The target is a YHS domain protein from Paracoccaceae; the sequence may represent one domain of it. The binder is a small designed protein of 94 residues. No laboratory measurement informs what follows: the structures and the binding effects are all computational predictions.

Target sequence: MTAGLATSLSVVGTPAQAGRAMFCTIEGLAIDGYDPVSYFSTQGPRRGRRDISVMWKGAIWRFATPKHRDMFELNPWALAPRYGAYCAYAMSQGILVPGSPRVWHLVNGRLYLTQDVEAHERWRKDMVSHIAKADVNWPAILLTERS

Starting binder sequence: NRDDLRVVEVTDDYIVYEDPDGGPVPALFIDNPKGQIRRRLKILERLLDEDDDLDEDLIEFLEIVMQQLAGMIDKMDEEDRRRYEEALEKLRRR

Folding the sequences together gives this model.
Amino acid sequence: MTAGLATSLSVVGTPAQAGRAMFCTIEGLAIDGYDPVSYFSTQGPRRGRRDISVMWKGAIWRFATPKHRDMFELNPWALAPRYGAYCAYAMSQGILVPGSPRVWHLVNGRLYLTQDVEAHERWRKDMVSHIAKADVNWPAILLTERS
Amino acid sequence: NRDDLRVVEVTDDYIVYEDPDGGPVPALFIDNPKGQIRRRLKILERLLDEDDDLDEDLIEFLEIVMQQLAGMIDKMDEEDRRRYEEALEKLRRR
Repeated sequence: MTAGLATSLSVVGTPAQAGRAMFCTIEGLAIDGYDPVSYFSTQGPRRGRRDISVMWKGAIWRFATPKHRDMFELNPWALAPRYGAYCAYAMSQGILVPGSPRVWHLVNGRLYLTQDVEAHERWRKDMVSHIAKADVNWPAILLTERS
Repeated sequence: NRDDLRVVEVTDDYIVYEDPDGGPVPALFIDNPKGQIRRRLKILERLLDEDDDLDEDLIEFLEIVMQQLAGMIDKMDEEDRRRYEEALEKLRRR
């Protein structure tokens, strides 16, 4: 991850800090530019527009519509992927791994990502247990994850 | 990367940047309850005035936001309390 917008905003952004970001990004962009609100629609996730965005918690978030940006600003914690958009299955195992914006699931009105289809399938087989374990690990894992 | 963004506005609650590739990058949220109250009330006002057909999911989402704001009424000035009360009335009418 080089020259992302988040890194240009952080003069203190050293290489050792990248693995501890609140939200997983690629070049400062959260969830590969997918609109986090769109995941909750019946049409499924959509890419957001570059010109409809916010910067929040060290990441650029893009939206397909101004209405979706408005909703995000009203309560971003409710709409952002849980666990910082890191893989929910890996989180249950105490490991910090990027989630894929294309591998997702909604549980009780909350958005979860996993790293790939295999992790998704494992996670779905026992979601209650994995969510409970991930809830224990998050967000403390950001302070204790070893290199 | 910092050199690619131009600061457009600075407030207690957020910093607005201009993205050279796509124009202004909207606010960087700085978790500040006072600033969040007024900004959220203004967004609510726009959504409730501009959107004639609020679907069920959006209404539920806005009700949660209103409940969060209800817990902050003692931090609102007179104008913000009036905005809150008007938003609540509009939401009750659906």

The site on the target has two main parts. One is a strand, Ser53 to Trp56, whose backbone is open to pairing. The other is a helix carrying acidic Asp70 and Glu73 beside greasy Met71 and Leu74. Basic residues, among them Arg50, Arg62 and Lys67, lie around them.

In the starting model, the binder's third strand (Ala27, Leu28, Phe29) pairs with target Met55 through backbone hydrogen bonds. On the binder's first helix, Arg39 and Arg46 form salt bridges with target Glu73 and Asp70, while Ile43 and Leu44 pack against Leu74. Leu58, Phe61 and Val65 on its second helix add further nonpolar contact. Each variant below is compared with the working design, the best found so far.

### Variant 1: Asn1Ser/Arg40Lys

Asn1Ser/Arg40Lys is predicted to improve affinity over the starting design, and it becomes the working design. Residue 1, in a loop, has no steady target contact before or after. On the first helix, the Lys40 side chain keeps what Arg40 had: a hydrogen bond to the backbone of target Leu74 and packing against that residue. The contacts do not explain the gain, nor show which swap brings it.

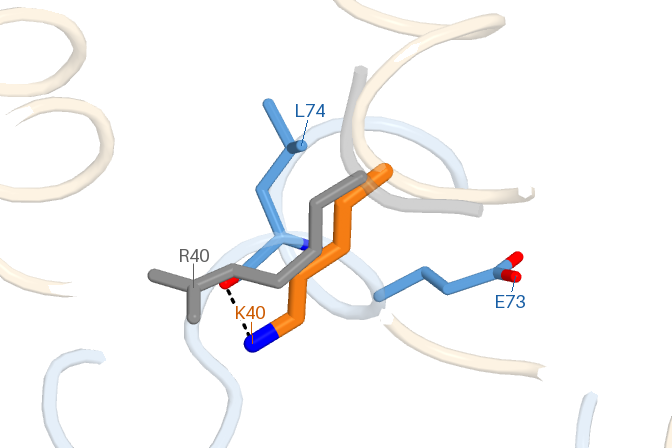
The close-up shows Arg40Lys near target Glu73 and Leu74, with the old side chain gray, the new one orange and the target blue. Each close-up shows one of several predicted models, with close polar atoms joined by dashes; the text goes by what most predictions agree on, which may be fewer bonds.

### Variant 2: Pro24Leu/Pro26Leu

The predicted affinity class for Pro24Leu/Pro26Leu is compromised, so the working design stays. Both residues sit on the third strand. Pro24 has no steady contact and Pro26 only grazes target Ser53. In the variant, the backbone of Leu24 hydrogen-bonds to Ser53, while Leu26 packs on Val54 and pairs with the Met55 backbone. The modelled pose shifts, however, and binder Phe29 no longer packs on Met55. That loss may outweigh the new contacts, but the pair cannot show which swap is responsible.

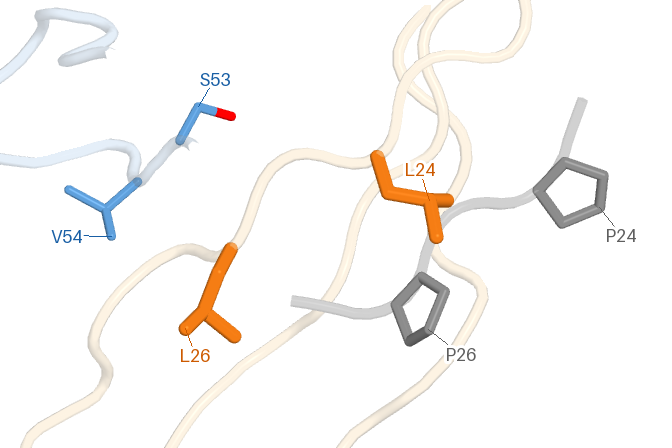
The close-up shows Pro24Leu and Pro26Leu near target Ser53 and Val54.

### Variant 3: Arg2Val/Gln68Met

Applied to this binder, Arg2Val/Gln68Met is predicted to be strongly detrimental, and it is set aside. Residue 2, in the N-terminal loop, lacks a steady contact in either form. On the second helix, Gln68 lightly touches target Leu74 and Asn75, whereas Met68 packs on Asn75. The pose moves and Phe29 loses Met55. One added contact from Met68 evidently does not compensate in the model; the share of each swap is unresolved.

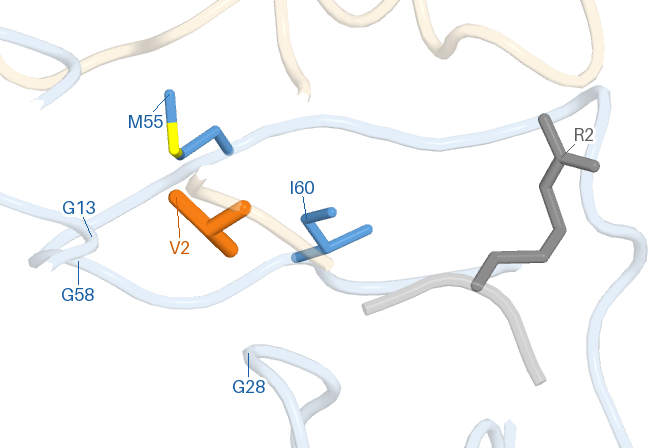
The close-up shows Arg2Val in the region of target Gly13, Gly28, Met55, Gly58 and Ile60.

### Variant 4: Pro26Leu

Pro26Leu is predicted to retain the affinity of the working design, which therefore stays unchanged. Pro26 makes only slight contact with target Ser53; Leu26 instead packs on Ile60. The pose shifts and binder Phe29 gives up its packing on Met55. A plausible reading is that one nonpolar contact is traded for another, with little net effect.

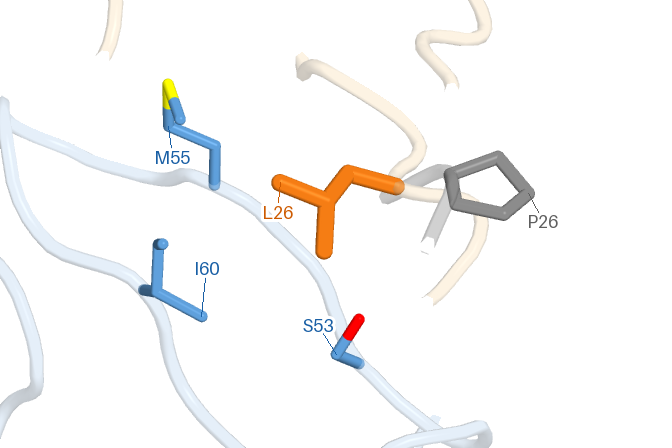
The close-up shows Pro26Leu near target Ser53, Met55 and Ile60.

### Variant 5: Arg2Lys/Leu47Phe

The predicted affinity class for Arg2Lys/Leu47Phe is severely compromised, and the working design stands. Lys2 comes only lightly against target Glu27. On the first helix, Leu47 skims Lys67, Asp70 and Leu74; the larger Phe47 packs on all three and on Met71. Binder Tyr17 also gains Met55, but the pose shifts and Phe29 loses it. The bulk of Phe47 may disturb the fit, though the paired swap leaves this unproven.

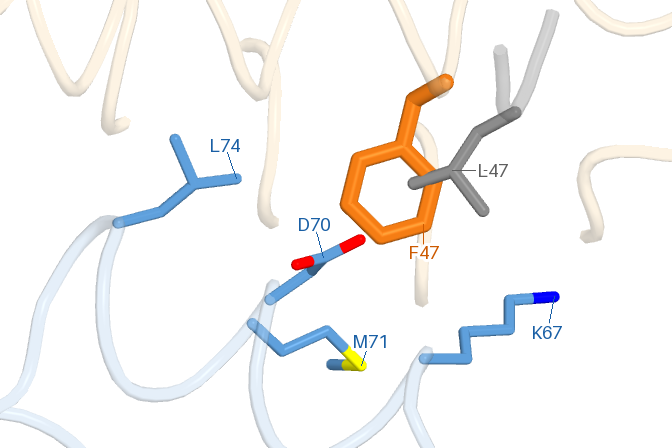
The close-up shows Leu47Phe near target Lys67, Asp70, Met71 and Leu74.

### Variant 6: Arg46Val

Applied to the working design, Arg46Val is predicted to be highly detrimental to binding and is not kept. Arg46, on the first helix, forms a salt bridge with target Asp70. Valine has no charge with which to replace it, a likely reason for the fall. The model does not settle on a trustworthy placement for this variant, so its new contacts cannot be read.

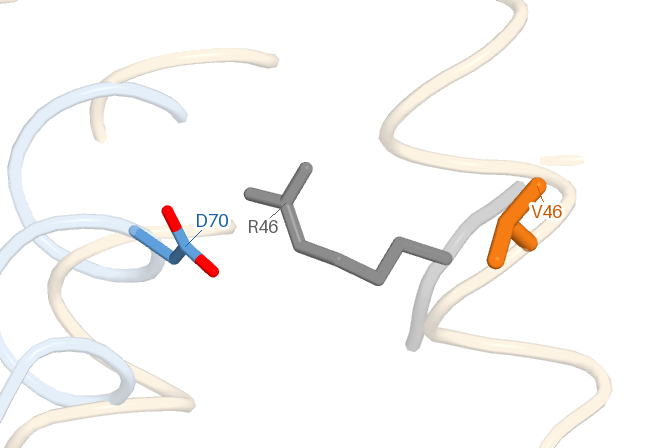
The close-up shows Arg46Val beside target Asp70.

### Variant 7: Pro24Leu

Pro24Leu is predicted to raise affinity above that of the working design, and it is carried forward. Neither Pro24 nor Leu24 has a steady target contact here. The gains are in neighbors: binder Asp19 forms a salt bridge with Arg50, Pro20 packs on Glu27, and Leu28 packs on Val54. The swap may help indirectly, through the binder's own strand. Since Pro24Leu/Pro26Leu was predicted worse on the same background, adding Leu26 to Leu24 appears unfavorable.

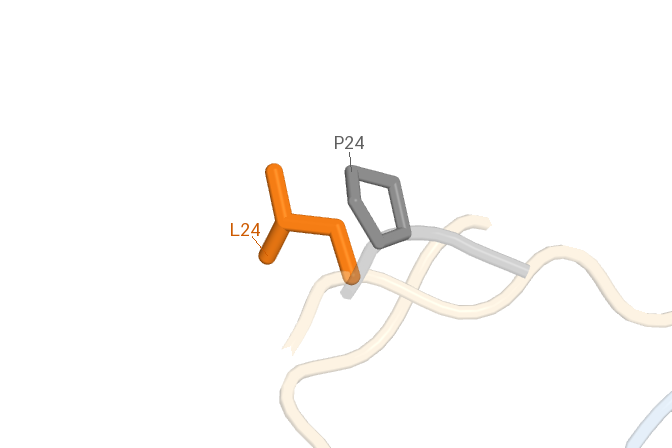
The close-up shows Pro24Leu, with no target residue close enough to be drawn.

### Variant 8: Arg2Val

The predicted affinity class for Arg2Val is much compromised, so the Leu24 design remains the working design. Both Arg2 and Val2 touch target Glu27 only lightly, but valine lacks the positive charge that could suit this acidic neighbor. With a shifted pose, binder Ile15 loses Met55 and Tyr17 and Asp19 lose their polar links to Arg62. New packing by Asp21 on Arg50, Ala27 on Met55 and Leu47 on Asp70 does not offset this in the prediction.

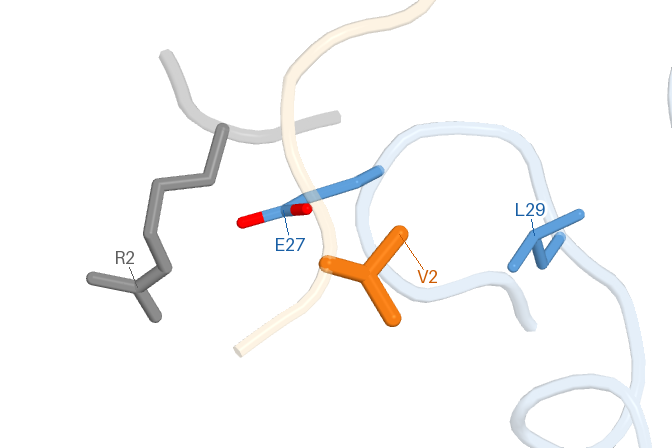
The close-up shows Arg2Val near target Glu27 and Leu29.

### Variant 9: Arg2Val/Gly23Asn

Applied to this binder, Arg2Val/Gly23Asn is predicted to be far less favorable for the target, and it is dropped. Val2 now packs on target Met55, while residue 23, on the third strand, brushes Arg50 in either form. The pose shifts; Tyr17 and Asp19 lose Arg62, and Pro20 loses Glu27. Arg2Val alone is already predicted to be costly, so the pair does not reveal what Asn23 adds.

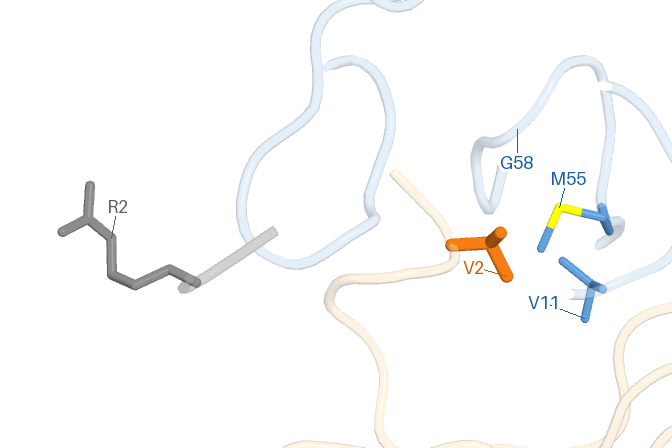
The close-up shows Arg2Val near target Val11, Met55 and Gly58.

### Variant 10: Gly23Asn

Gly23Asn is predicted to diminish affinity greatly versus the working design, which is retained. Gly23 and Asn23 make the same light contact with target Arg50. The recorded loss is elsewhere, where binder Asp31 gives up its salt bridge with Lys57. Asparagine adds a side chain where glycine has none, and the strand may tolerate it poorly, but the local contacts do not demonstrate this.

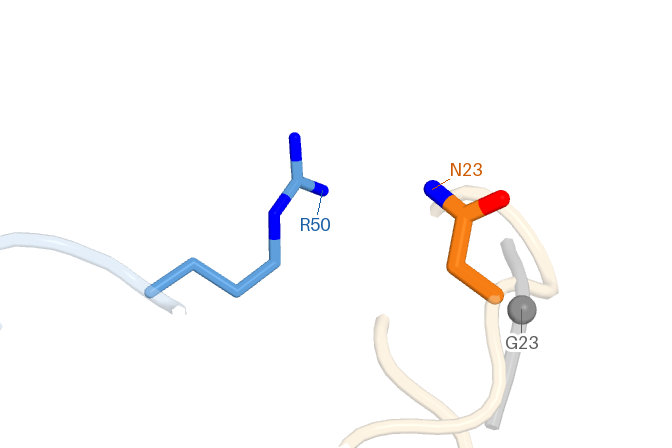
The close-up shows Gly23Asn near target Arg50.

### Variant 11: Leu28Ala

The predicted affinity class for Leu28Ala is compromised, and the swap is not adopted. Leu28, in the middle of the third strand, packs on target Val54 and Arg69 while its backbone pairs with Ser53 and Met55. Ala28 keeps only the Met55 pairing, and neighboring Pro26 loses its backbone hydrogen bond to Ser53. Alanine's smaller side chain probably offers too little nonpolar surface here.

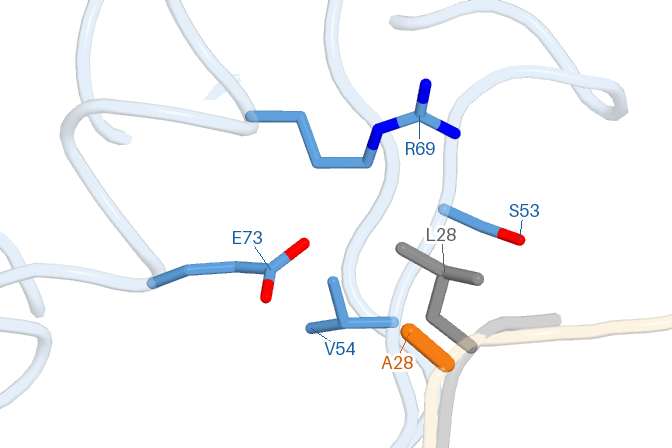
The close-up shows Leu28Ala near target Ser53, Val54, Arg69 and Glu73.

### Variant 12: Pro26Leu/Gln36Val

Applied to the working design, Pro26Leu/Gln36Val is predicted to be strongly detrimental, and it goes no further. The backbone of Pro26 hydrogen-bonds to target Ser53; Leu26 has no steady contact. Residue 36, on the first helix, has none before or after. The pose shifts, and binder Leu5 and Tyr17 lose Ile60 while Ile15 loses Met55. Leu47 gains Asp70, a modest return. The two swaps cannot be separated.

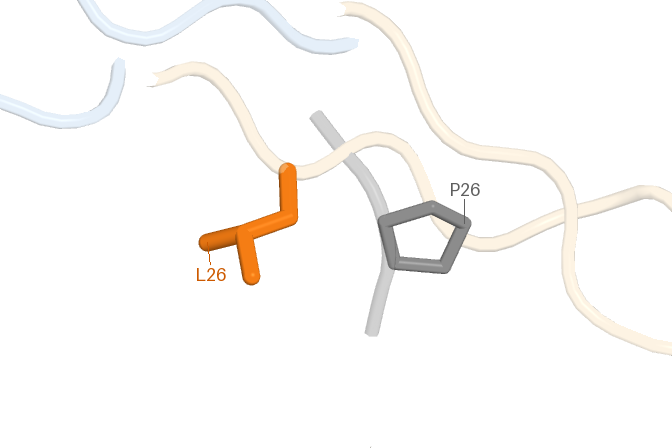
The close-up shows Pro26Leu, with no target residue close enough to be drawn.

### Variant 13: Arg2Val/Pro26Leu

Arg2Val/Pro26Leu is predicted to have much lower affinity than the working design, which stays in place. Val2 packs on target Ile60; Leu26 packs on Val54 and pairs with the Met55 backbone. Tyr17, Leu24 and Val25 also gain contacts along the strand. Yet the pose shifts, and Leu5, Ile15 and Tyr17 lose earlier packing on Ile60 or Met55. Arg2Val alone could account for the fall, so Leu26's part is uncertain.

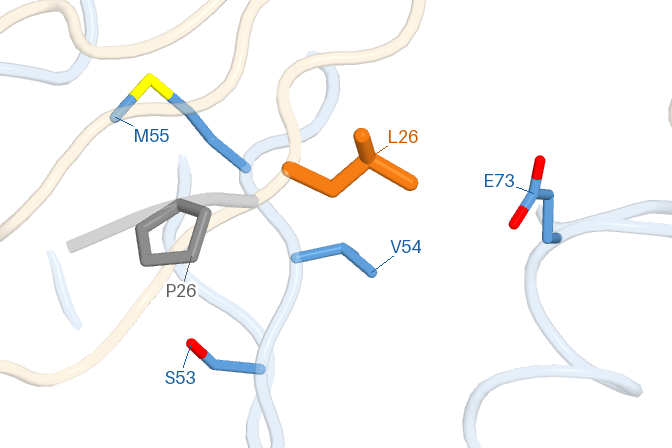
The close-up shows Pro26Leu near target Ser53, Val54, Met55 and Glu73.

### Variant 14: Arg2His/Leu5Phe

The predicted affinity class for Arg2His/Leu5Phe is compromised, leaving the working design as it was. Both residues lie in the N-terminal loop. His2 packs on target Met55 and Ile60, which Arg2 does not. Phe5 keeps Leu5's packing on those residues but loses Gly28, and Pro20 loses Glu27. Histidine is less reliably charged than arginine, which may matter near Glu27, though Phe5 could equally be at fault.

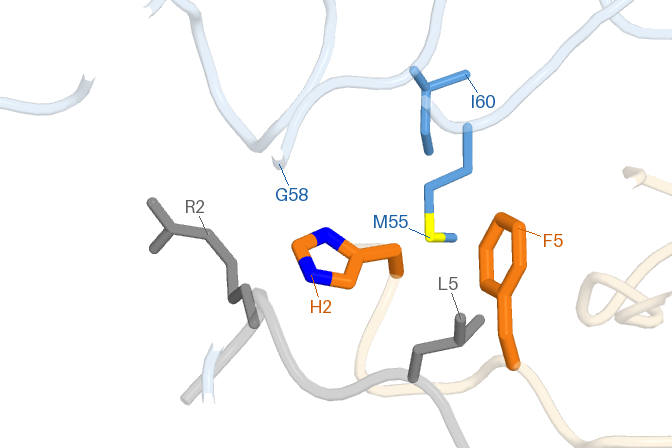
The close-up shows Arg2His and Leu5Phe near target Met55, Gly58 and Ile60.

### Variant 15: Leu44Val

Applied to this binder, Leu44Val is predicted to be severely detrimental to binding, and it is rejected. Leu44, on the first helix, packs against target Leu74. Valine is also nonpolar but smaller, so it may fill this contact less well. The variant's modelled placement is too uncertain for its contacts to be described.

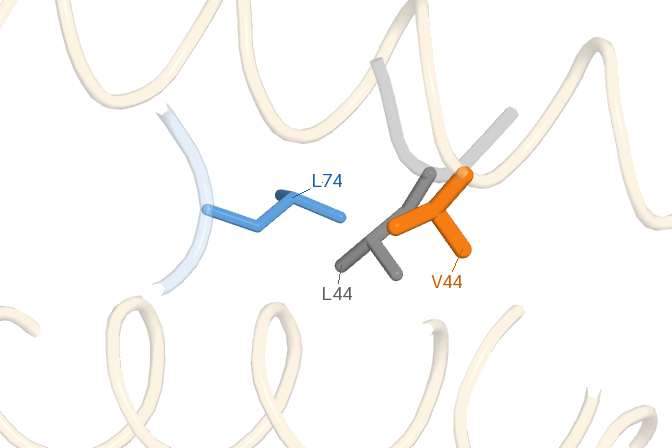
The close-up shows Leu44Val beside target Leu74.

### Variant 16: Asp4Thr

Asp4Thr is predicted to lower affinity relative to the working design, which is kept. Asp4, in the N-terminal loop, lightly touches target Gly13, Thr14 and Glu27; Thr4 has no steady contact. The pose shifts, costing Ile15 its packing on Met55 and Tyr17 its contacts with Ile60 and Arg62, while Leu47 gains Asp70. These losses fit the decline, but why this swap triggers them is unclear.

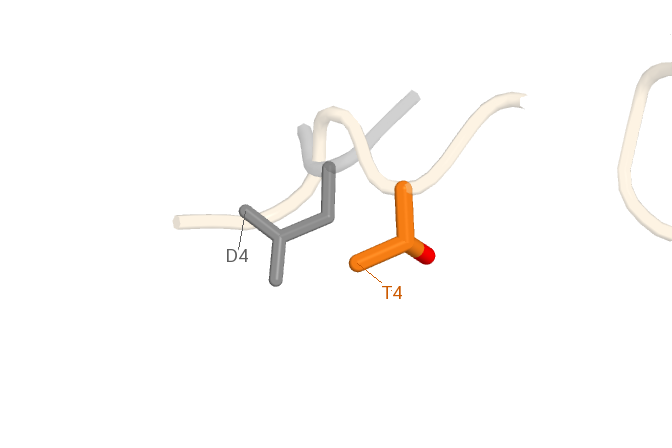
The close-up shows Asp4Thr, with no target residue close enough to be drawn.

### Variant 17: Leu58Phe

The predicted affinity class for Leu58Phe is heavily compromised, and the swap is not carried forward. Leu58, on the second helix, packs on target Met71. Phe58 keeps that contact and adds Lys67, but the pose shifts: Asp19 loses its salt bridge with Arg62, Pro20 loses Glu27, and Pro26 loses its backbone hydrogen bond to Ser53. The larger aromatic ring may be too bulky for this position.

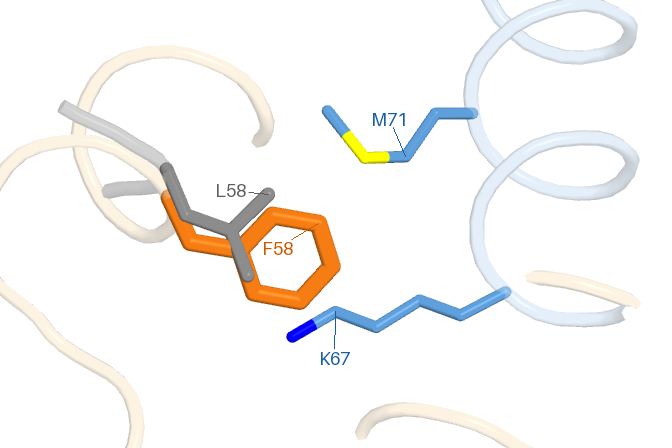
The close-up shows Leu58Phe near target Lys67 and Met71.

### The design that emerges

The best design overall is the one carrying Asn1Ser, Arg40Lys and Pro24Leu, predicted to be far better than the start.

Final binder sequence: SRDDLRVVEVTDDYIVYEDPDGGLVPALFIDNPKGQIRRKLKILERLLDEDDDLDEDLIEFLEIVMQQLAGMIDKMDEEDRRRYEEALEKLRRR

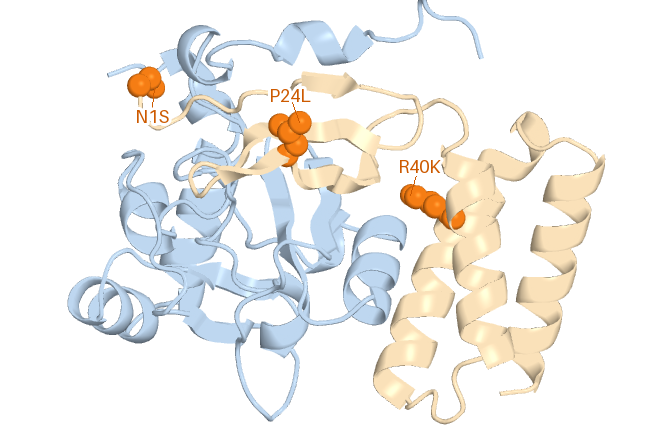
The whole complex shows the target in pale blue and the binder in pale orange, with the side chains that differ from the start as orange spheres.

### What this target wants from a binder

The predictions favor a strand that pairs with target Ser53 and Met55, with leucine at binder position 28 to cover Val54 and Arg69. Leucine at 24 is favored beside Pro26, and glycine at 23. Leu26 is neutral with Pro24, but unfavorable once Leu24 is present.

Against the target's helix, they favor Arg46 opposite Asp70, and leucine rather than valine at 44, against Leu74. Lysine at 40 keeps arginine's contacts, though its own benefit is unproven. Leucine is favored over phenylalanine at 58, where extra contact does not bring better predicted binding. The same may hold at 47, but phenylalanine was tried there only alongside another swap.

In the N-terminal loop, the predictions favor Arg2 over valine and Asp4 over threonine, even though both make only light contacts. What they advise avoiding is a local gain that shifts the pose and costs Ile15, Tyr17 or Asp19 their hold on Met55, Ile60 and Arg62.